# Mutating a minibinder against a bacterial PH domain-containing protein

The starting design was an 83-residue minibinder that lay against its target, a PH domain-containing protein from Microbacteriaceae, chiefly through two helices. All structures and changes in binding described here were computed, not measured.

Target sequence: MKNTDEINEWLSELKSERKSLVTKQMVLGNTGAMGALTWVLDTKADDEAVRLKINELEVKRNESMADEMAGVGYGAMIEALKWVLRPQ

Starting design: DSISELADVRNEFKNEIKEIFKEKKAKGKKSKFTEEELEELEDLLYDYMDKLFAKALIQGKIDPEEIRKKIREAIDKVKAILQ

Modelled complex:
């Protein structure tokens, strides 16, 4: 699982990009990733908590299949949490 | 829908924040704030706005009107500081 320094490094990169985002998809991608990463830090989530959150978000994404923008947002959050679960 | 509206809200405020600080930076030596201080204030507004949006997404509790109100209040406070 990624450590706090690695998560904060990616958060810093997301913040550096935020002023140049043009499309709704880019905004939701950026904000979704920030949401997932800050949630991990704020709740001090362990591997199990992160896996449970991915499952919850996948259910919500499936329930929102007709909403393209919801799919982009949930997708970005899920991918960020999968990255957190990867070993260093 | 609410998620699409959130992205629109974020871009609207991004454009407003950009214009506020562009005007203040253009004043140069006439400003009571350094360029670095102006950038710090701008970054604080972005941090607050993005924290509100990020939290709304991960929790799945999106109220665009409440978010607009909070961001408007924050912008108005910063504009008063910049006076």
């Amino acid at each position: 699982m990624k450590n706090t320094d690695e998560i904060n490094e990616w958060l810093s990169e997301l913040k550096s990009e935020r002023k140049s985002l043009v499309t709704k998809q880019m905004v939701l991608g950026n904000t979704g990733a920030m949401g997932a990463l800050t949630w991990v830090l704020d709740t001090k989530a362990d591997d199990e908590a992160v896996r449970l959150k991915i499952n919850e978000l996948e259910v919500k994404r499936n329930e929102s299949m007709a909403d393209e923008m919801a799919g982009v947002g949930y997708g970005a959050m899920i991918e960020a949490l999968k990255w957190v679960l990867r070993p260093q | 829908d609410s998620i699409s509206e959130l992205a629109d809200v974020r871009n609207e405020f991004k454009n407003e924040i950009k214009e506020i600080f562009k005007e203040k930076k253009a004043k140069g030596k006439k400003s009571k704030f350094t360029e670095e201080e102006l950038e710090e204030l701008e970054d604080l507004l972005y941090d607050y706005m993005d924290k509100l949006f990020a939290k709304a997404l991960i929790q799945g509790k999106i109220d665009p009107e409440e978010i607009r109100k909070k961001i408007r209040e924050a912008i108005d406070k910063v504009k008063a500081i910049l006076q």

On the binder's first helix, I3 and A7 rested against target L28 and K24, respectively, while S4 and D8 made polar contacts with that lysine. On the second, D43, Y46, D47 and D50 gathered around target R18 and K19. Farther along, binder L57 and I58 met a largely nonpolar surface that included target M77.

Each round mutated two binder residues in the best design so far and was judged against that design.

## Round 1: E42S and F53Y

In the second helix, E42 only grazed target K19, and F53 only grazed target T31. Modeling suggested that, upon E42S and F53Y, the binder lost affinity. The replacements remained just as peripheral, and although binder E39 gained a salt bridge to target K19, binder A54 left target M34. That lost packing may have mattered.

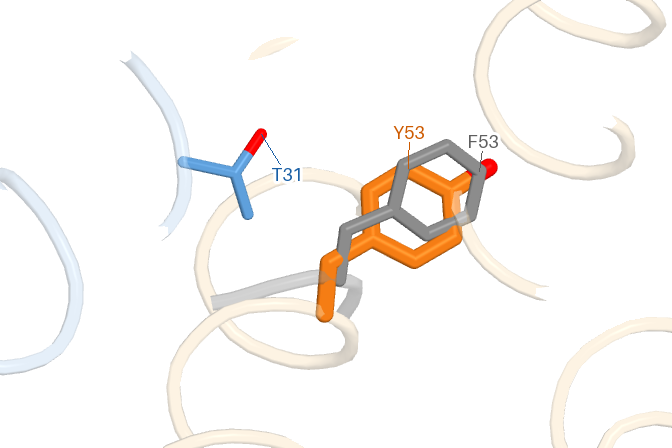
F53Y near target T31, with the old side chain in gray, the new one in orange and target residues in blue. In every panel, a dashed line is a polar contact in that particular model; a bond that most other predictions lack is treated as absent in the text.

## Round 2: A7G and D43E

A7 packed against target K24, while D43 formed a backbone hydrogen bond with target R18 and a salt bridge with K19. Were A7G and D43E adopted, the target was predicted to be held more weakly. G7 scarcely reached the target, and E43 paired only with R18. Glycine removes a methyl group and tends to destabilize helices, so either mutation could have contributed.

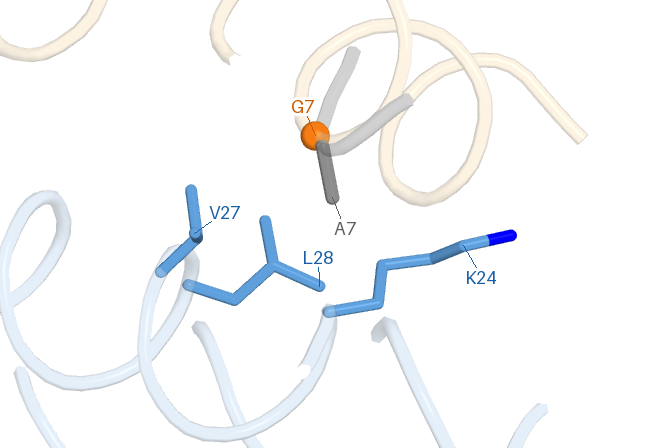
A7G beside target K24, V27 and L28.

## Round 3: D43S and Y46H

Next to D43, the ring of Y46 lay against target R18 and K19. With D43S and Y46H, the binder likely ranked below the best design so far. Both new residues merely brushed R18. Long basic side chains offer a charged tip and a nonpolar stem, and these mutations probably weakened contact with both.

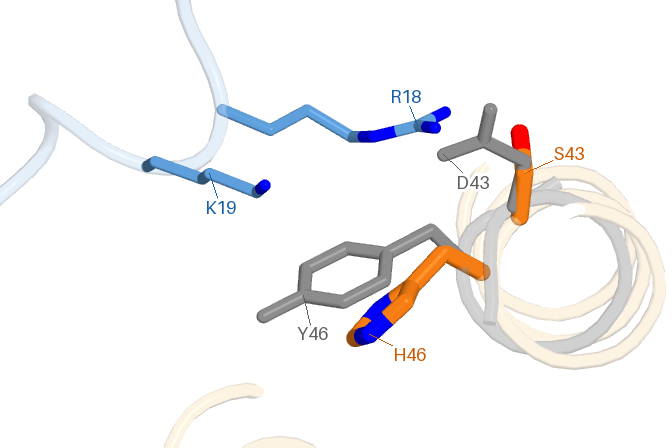
Y46H and D43S near target R18 and K19.

## Round 4: R10Y and K18M

In the first helix, R10 packed against target R18 and V27 and hydrogen-bonded to the R18 backbone. Binder K18 had no steady contact. Modeling suggested that, upon R10Y and K18M, the binder gained affinity, and both mutations were carried forward.

Y10 rested on target V27 and T31, while M18 made no lasting contact. Binder K14 now bonded to the target R18 backbone, and D43 formed a salt bridge with that arginine. Removing two positive charges near a basic surface may have helped, but neither mutation was tested alone.

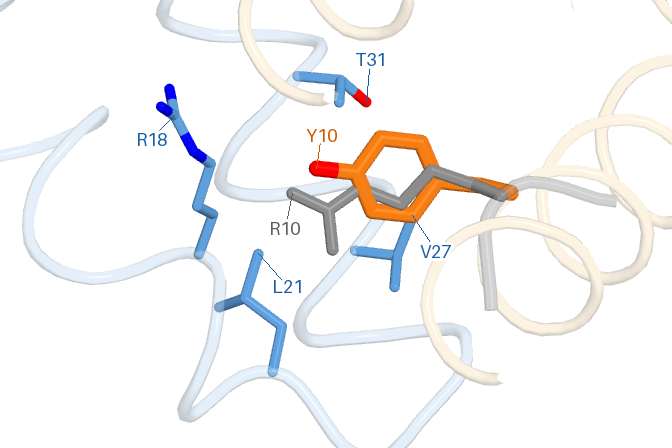
R10Y among target R18, L21, V27 and T31.

## Round 5: D43N and L57I

D43 now paired with target R18, and binder L57 packed against target L28, T31 and M77. Were D43N and L57I adopted, the target was expected to be held about equally tightly, so the best design stayed unchanged. N43 gave up the salt bridge, while I57 touched target T31, G32 and M77. The charge at position 43 appeared dispensable here, and isoleucine seemed an adequate substitute for leucine.

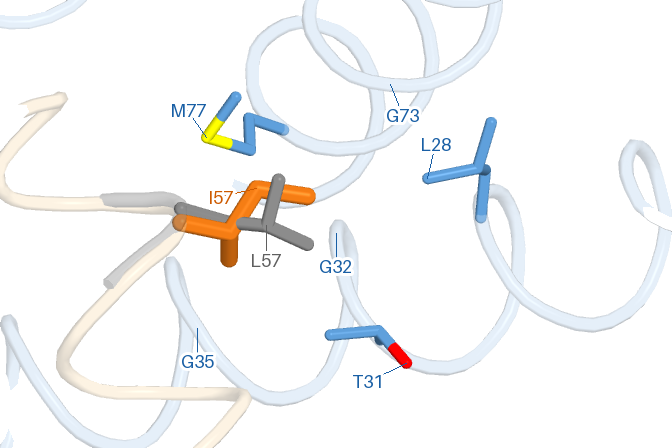
L57I near target L28, T31, G32 and M77.

## Round 6: E42M and D47T

E42 and D47 formed salt bridges with target K19 and R18, respectively. With E42M and D47T, the binder likely ranked below the best design so far. Neither replacement kept a steady contact, and binder D43 also lost its bridge to R18. Removing two acids together probably left this positive patch poorly matched.

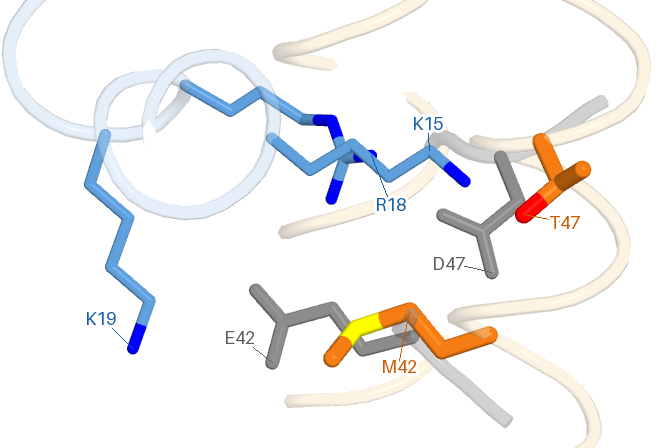
D47T and E42M near target K15, R18 and K19.

## Round 7: Y46D and A54Q

Y46 covered target R18 and K19, and A54 touched target M34. Modeling suggested that, upon Y46D and A54Q, the binder lost affinity. Q54 reached target M34 and G35, but D46 made no steady contact, and binder S4 and A7 lost their hold on target K24. A complementary charge apparently could not replace the ring's packing, though A54Q may have shared the cost.

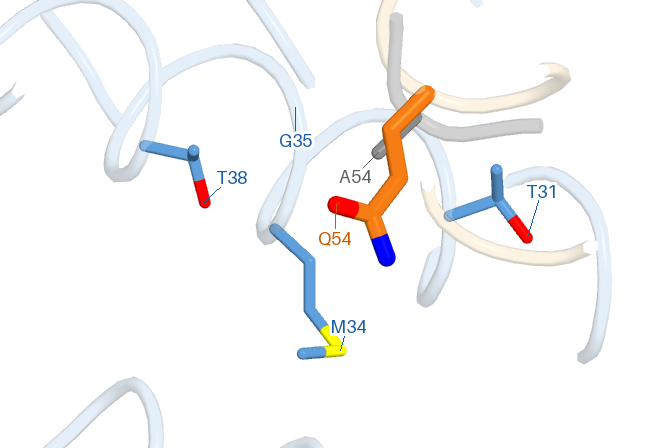
A54Q near target T31, M34, G35 and T38.

## Round 8: D50S and L57F

D50 paired with target R18 and packed against M34, while binder L57 sat against target L28, T31 and M77. Were D50S and L57F adopted, a weaker hold on the target was predicted. S50 hydrogen-bonded to R18 but no longer reached M34. F57 added target G32, yet binder I3, S4 and Y10 each lost contact with a partner, suggesting that the bulkier ring shifted the first helix.

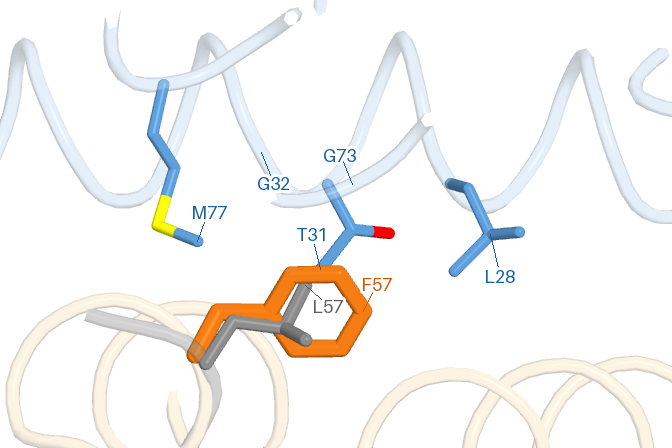
L57F near target L28, T31, G32 and M77.

## Round 9: A7R and D43L

A7 nestled against target K24 and L28, and D43 paired with target R18. With A7R and D43L, the binder likely ranked far below the best design so far. No reliable bound arrangement emerged, leaving no contacts to interpret. Since D43N had been tolerated, a plausible culprit was the large, positive arginine placed beside the target's lysine.

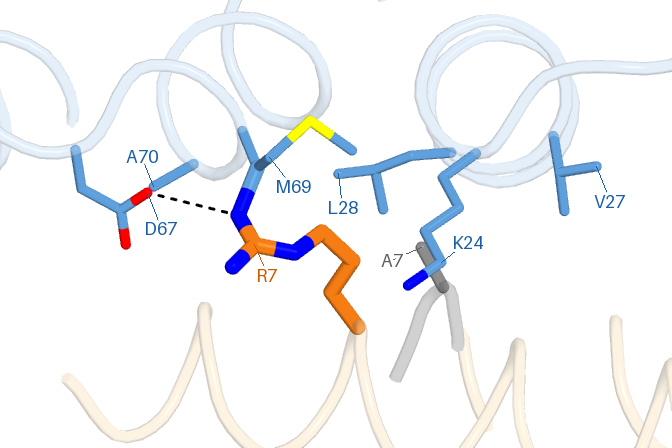
A7R near target K24, V27, L28 and M69.

## Round 10: D47E and D50A

Both aspartates formed salt bridges with target R18, and D50 also touched target M34. Modeling suggested that, upon D47E and D50A, the binder lost affinity. E47 only skimmed target K15 and R18, and A50 hardly reached M34. Keeping a charge did not preserve its salt bridge, and alanine, like serine, seemed too short at position 50.

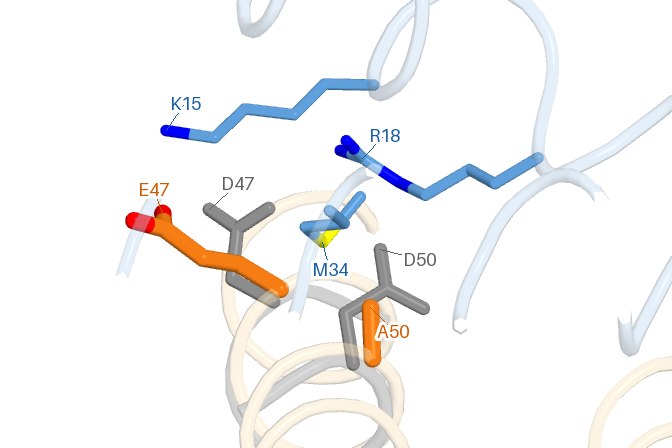
D50A and D47E near target K15, R18 and M34.

## Round 11: K14E and I58S

Binder K14 hydrogen-bonded to the backbone of target R18 and L21. I58 filled a pocket formed by target G35, A36, W39, K53 and M77. Were K14E and I58S adopted, the target was expected to be held far more weakly. The complex could not be modeled with confidence. Glutamate cannot donate lysine's hydrogen bonds, and serine would leave the pocket underfilled, so either could have been responsible.

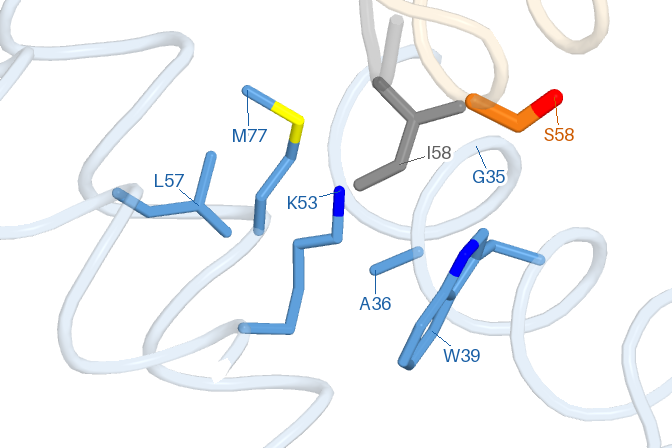
I58S among target G35, A36, W39, K53, L57 and M77.

## Round 12: K14W and L57N

Binder K14 bonded to the target backbone, and binder L57 covered target L28, T31 and M77. With K14W and L57N, the binder likely ranked below the best design so far. W14 traded the hydrogen bonds for packing against target R18 and K19. N57 bonded to T31 and kept M77, but lost L28. The new contacts probably did not repay the cost of a polar amide on this nonpolar surface.

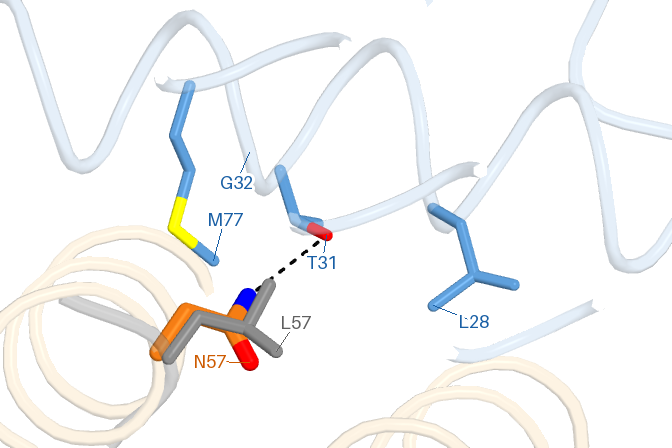
L57N near target L28, T31, G32 and M77.

## Round 13: D47S and F53M

D47 paired with target R18, while F53 lay at the edge of target T31. Modeling suggested that, upon D47S and F53M, the binder roughly retained its affinity, and neither mutation was kept. S47 lost the salt bridge, but flexible M53 settled against T31. Either the effects offset each other, or this bridge mattered little by itself.

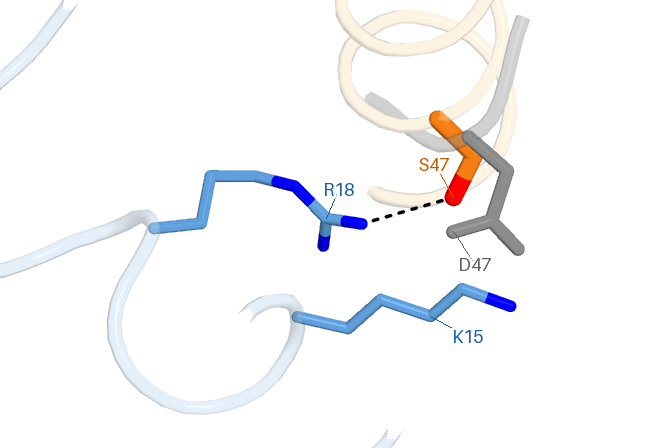
D47S near target K15 and R18.

## Round 14: Y46D and I58V

Y46 rested on target R18 and K19, and I58 occupied the pocket beside target W39. Were Y46D and I58V adopted, a far weaker hold was predicted. No trustworthy complex was obtained. Y46D had accompanied a milder loss in round 7, hinting that removing even one carbon at position 58 was costly.

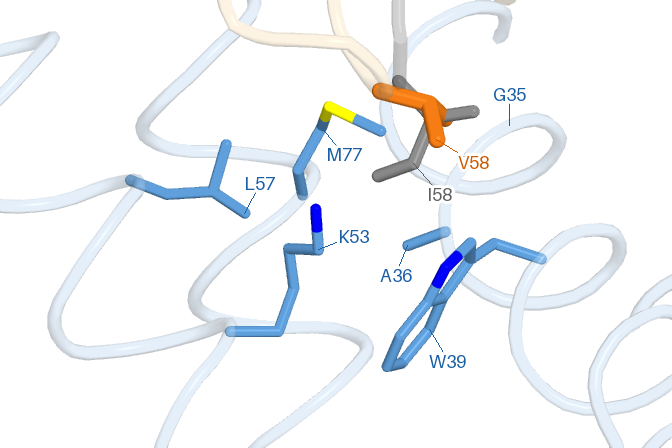
I58V in the pocket around target A36, W39 and M77.

## Round 15: D1F and A7L

D1, at the binder's amino terminus, lay near the like-charged target D67, and A7 packed against target K24 and L28. With D1F and A7L, the binder likely ranked below the best design so far. F1 found no steady partner. L7 touched target K24 and V27, while binder S4 lost target K24 and M69, as though leucine had propped the helix away.

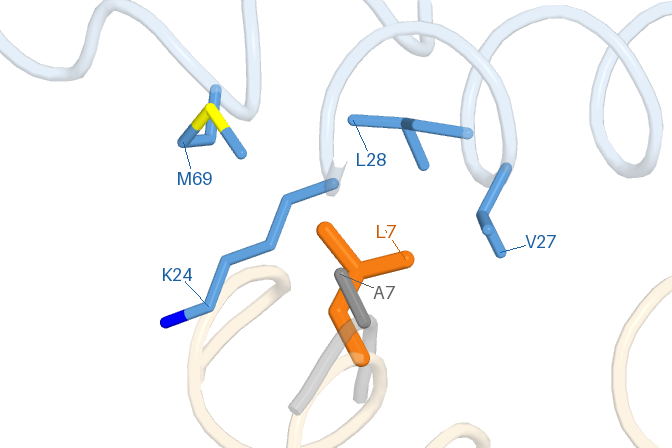
A7L near target K24, V27, L28 and M69.

## Round 16: Y10R and K61E

Y10 packed against target V27 and T31, whereas K61, in a binder loop, had no steady contact. Modeling suggested that, upon Y10R and K61E, affinity stayed about the same, so the best design was retained. R10 recovered its original contacts with target R18 and V27, and E61 remained unengaged. Tyrosine thus seemed inessential, although the charge reversal at position 61 might have masked a cost.

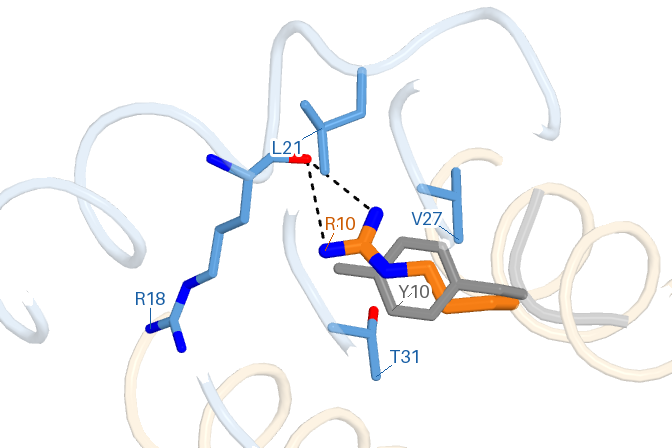
Y10R among target R18, L21, V27 and T31.

## Round 17: S4E and Y46F

S4 hydrogen-bonded to target K24 and touched M69, while Y46 lay against target R18 and K19. Were S4E and Y46F adopted, the target was predicted to be held far more tightly. Both mutations were carried forward.

E4 formed a salt bridge with K24 and packed against both K24 and M69. F46 preserved the ring's contacts without the hydroxyl, and binder K14 and E42 gained packing against K19. Glutamate's charge and reach offered a plausible explanation, but its contribution could not be separated from that of Y46F.

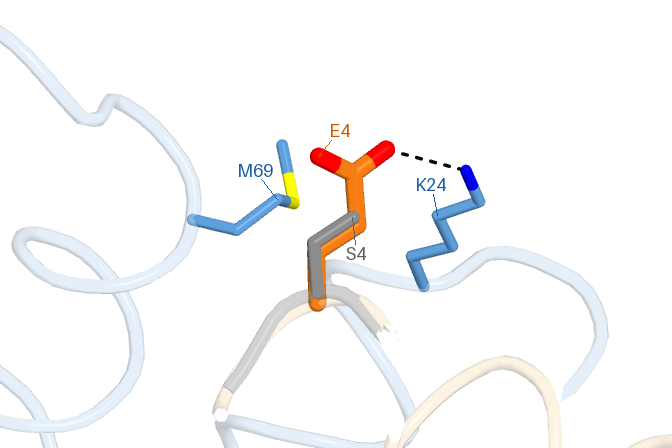
S4E beside target K24 and M69.

## Round 18: N11Q and D50Q

N11, in the first helix, hydrogen-bonded to the backbone of target V22. D50 paired with target R18 and touched M34. With N11Q and D50Q, the binder likely ranked above the best design so far, and both mutations were kept.

Q11 bonded to the backbone of target L21 and V22 and packed against V22 and V27. Q50 exchanged the salt bridge for a hydrogen bond and packed against both R18 and M34. At each site, an extra methylene probably helped the side chain combine hydrogen bonding with packing.

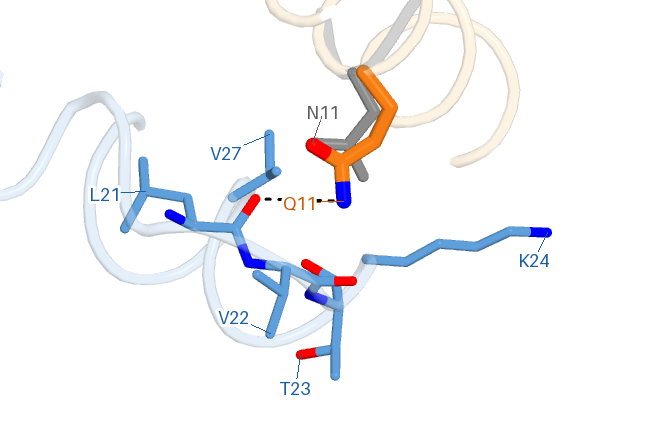
N11Q near target L21, V22, T23, K24 and V27.

## Round 19: Q50D and I58F

Q50 bridged target R18 and M34, and I58 filled the pocket beside target W39. Modeling suggested that, upon Q50D and I58F, the binder lost much of its affinity. D50 restored the salt bridge, and F58 touched the same residues as isoleucine, but binder A7 and Y10 lost contacts. Because aspartate had served in earlier designs, a poorly fitting ring was the likelier cause, though the pocket contacts did not show this.

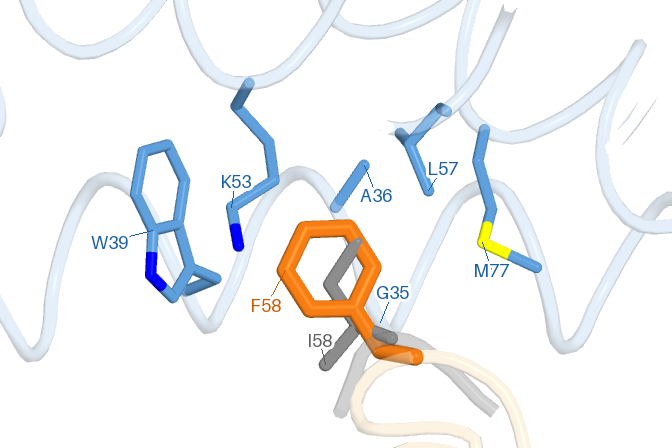
I58F among target G35, A36, W39, K53, L57 and M77.

## The final design

The best design overall came from round 18 and carried S4E, R10Y, N11Q, K18M, Y46F and D50Q. It was predicted to bind far better than the starting design, with a confidently modeled interface in which binder M18 also packed against target K19.

Final design: DSIEELADVYQEFKNEIMEIFKEKKAKGKKSKFTEEELEELEDLLFDYMQKLFAKALIQGKIDPEEIRKKIREAIDKVKAILQ

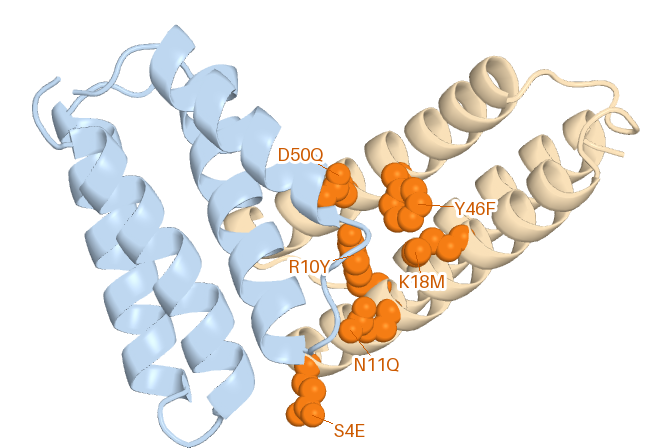
The final complex, with the target in pale blue, the binder in pale orange and side chains that differ from the start as orange spheres.

## What the target wanted from a binder

The predictions favored aliphatic side chains on the nonpolar surface around target W39 and M77: isoleucine at binder position 58, and leucine or isoleucine at 57. Around target K24, they favored glutamate at 4, aspartate left in place at 8 and a compact alanine at 7. The target's L21 and V22 backbone suited hydrogen-bond donors, glutamine at 11 and lysine at 14, while position 10 accepted tyrosine or arginine.

Target R18 and K19 were best matched by phenylalanine at binder position 46 and glutamine at 50, with acids at 42, 43 and 47. The acid at 43 or 47 could be lost in some combinations.

Because mutations came in pairs, individual preferences remained inferences. The predictions argued against shrinking or enlarging residues 7 and 58, placing an aromatic or polar residue at 57, shortening residue 50, replacing the six-membered ring at 46, or removing the acids at 42 and 47 together.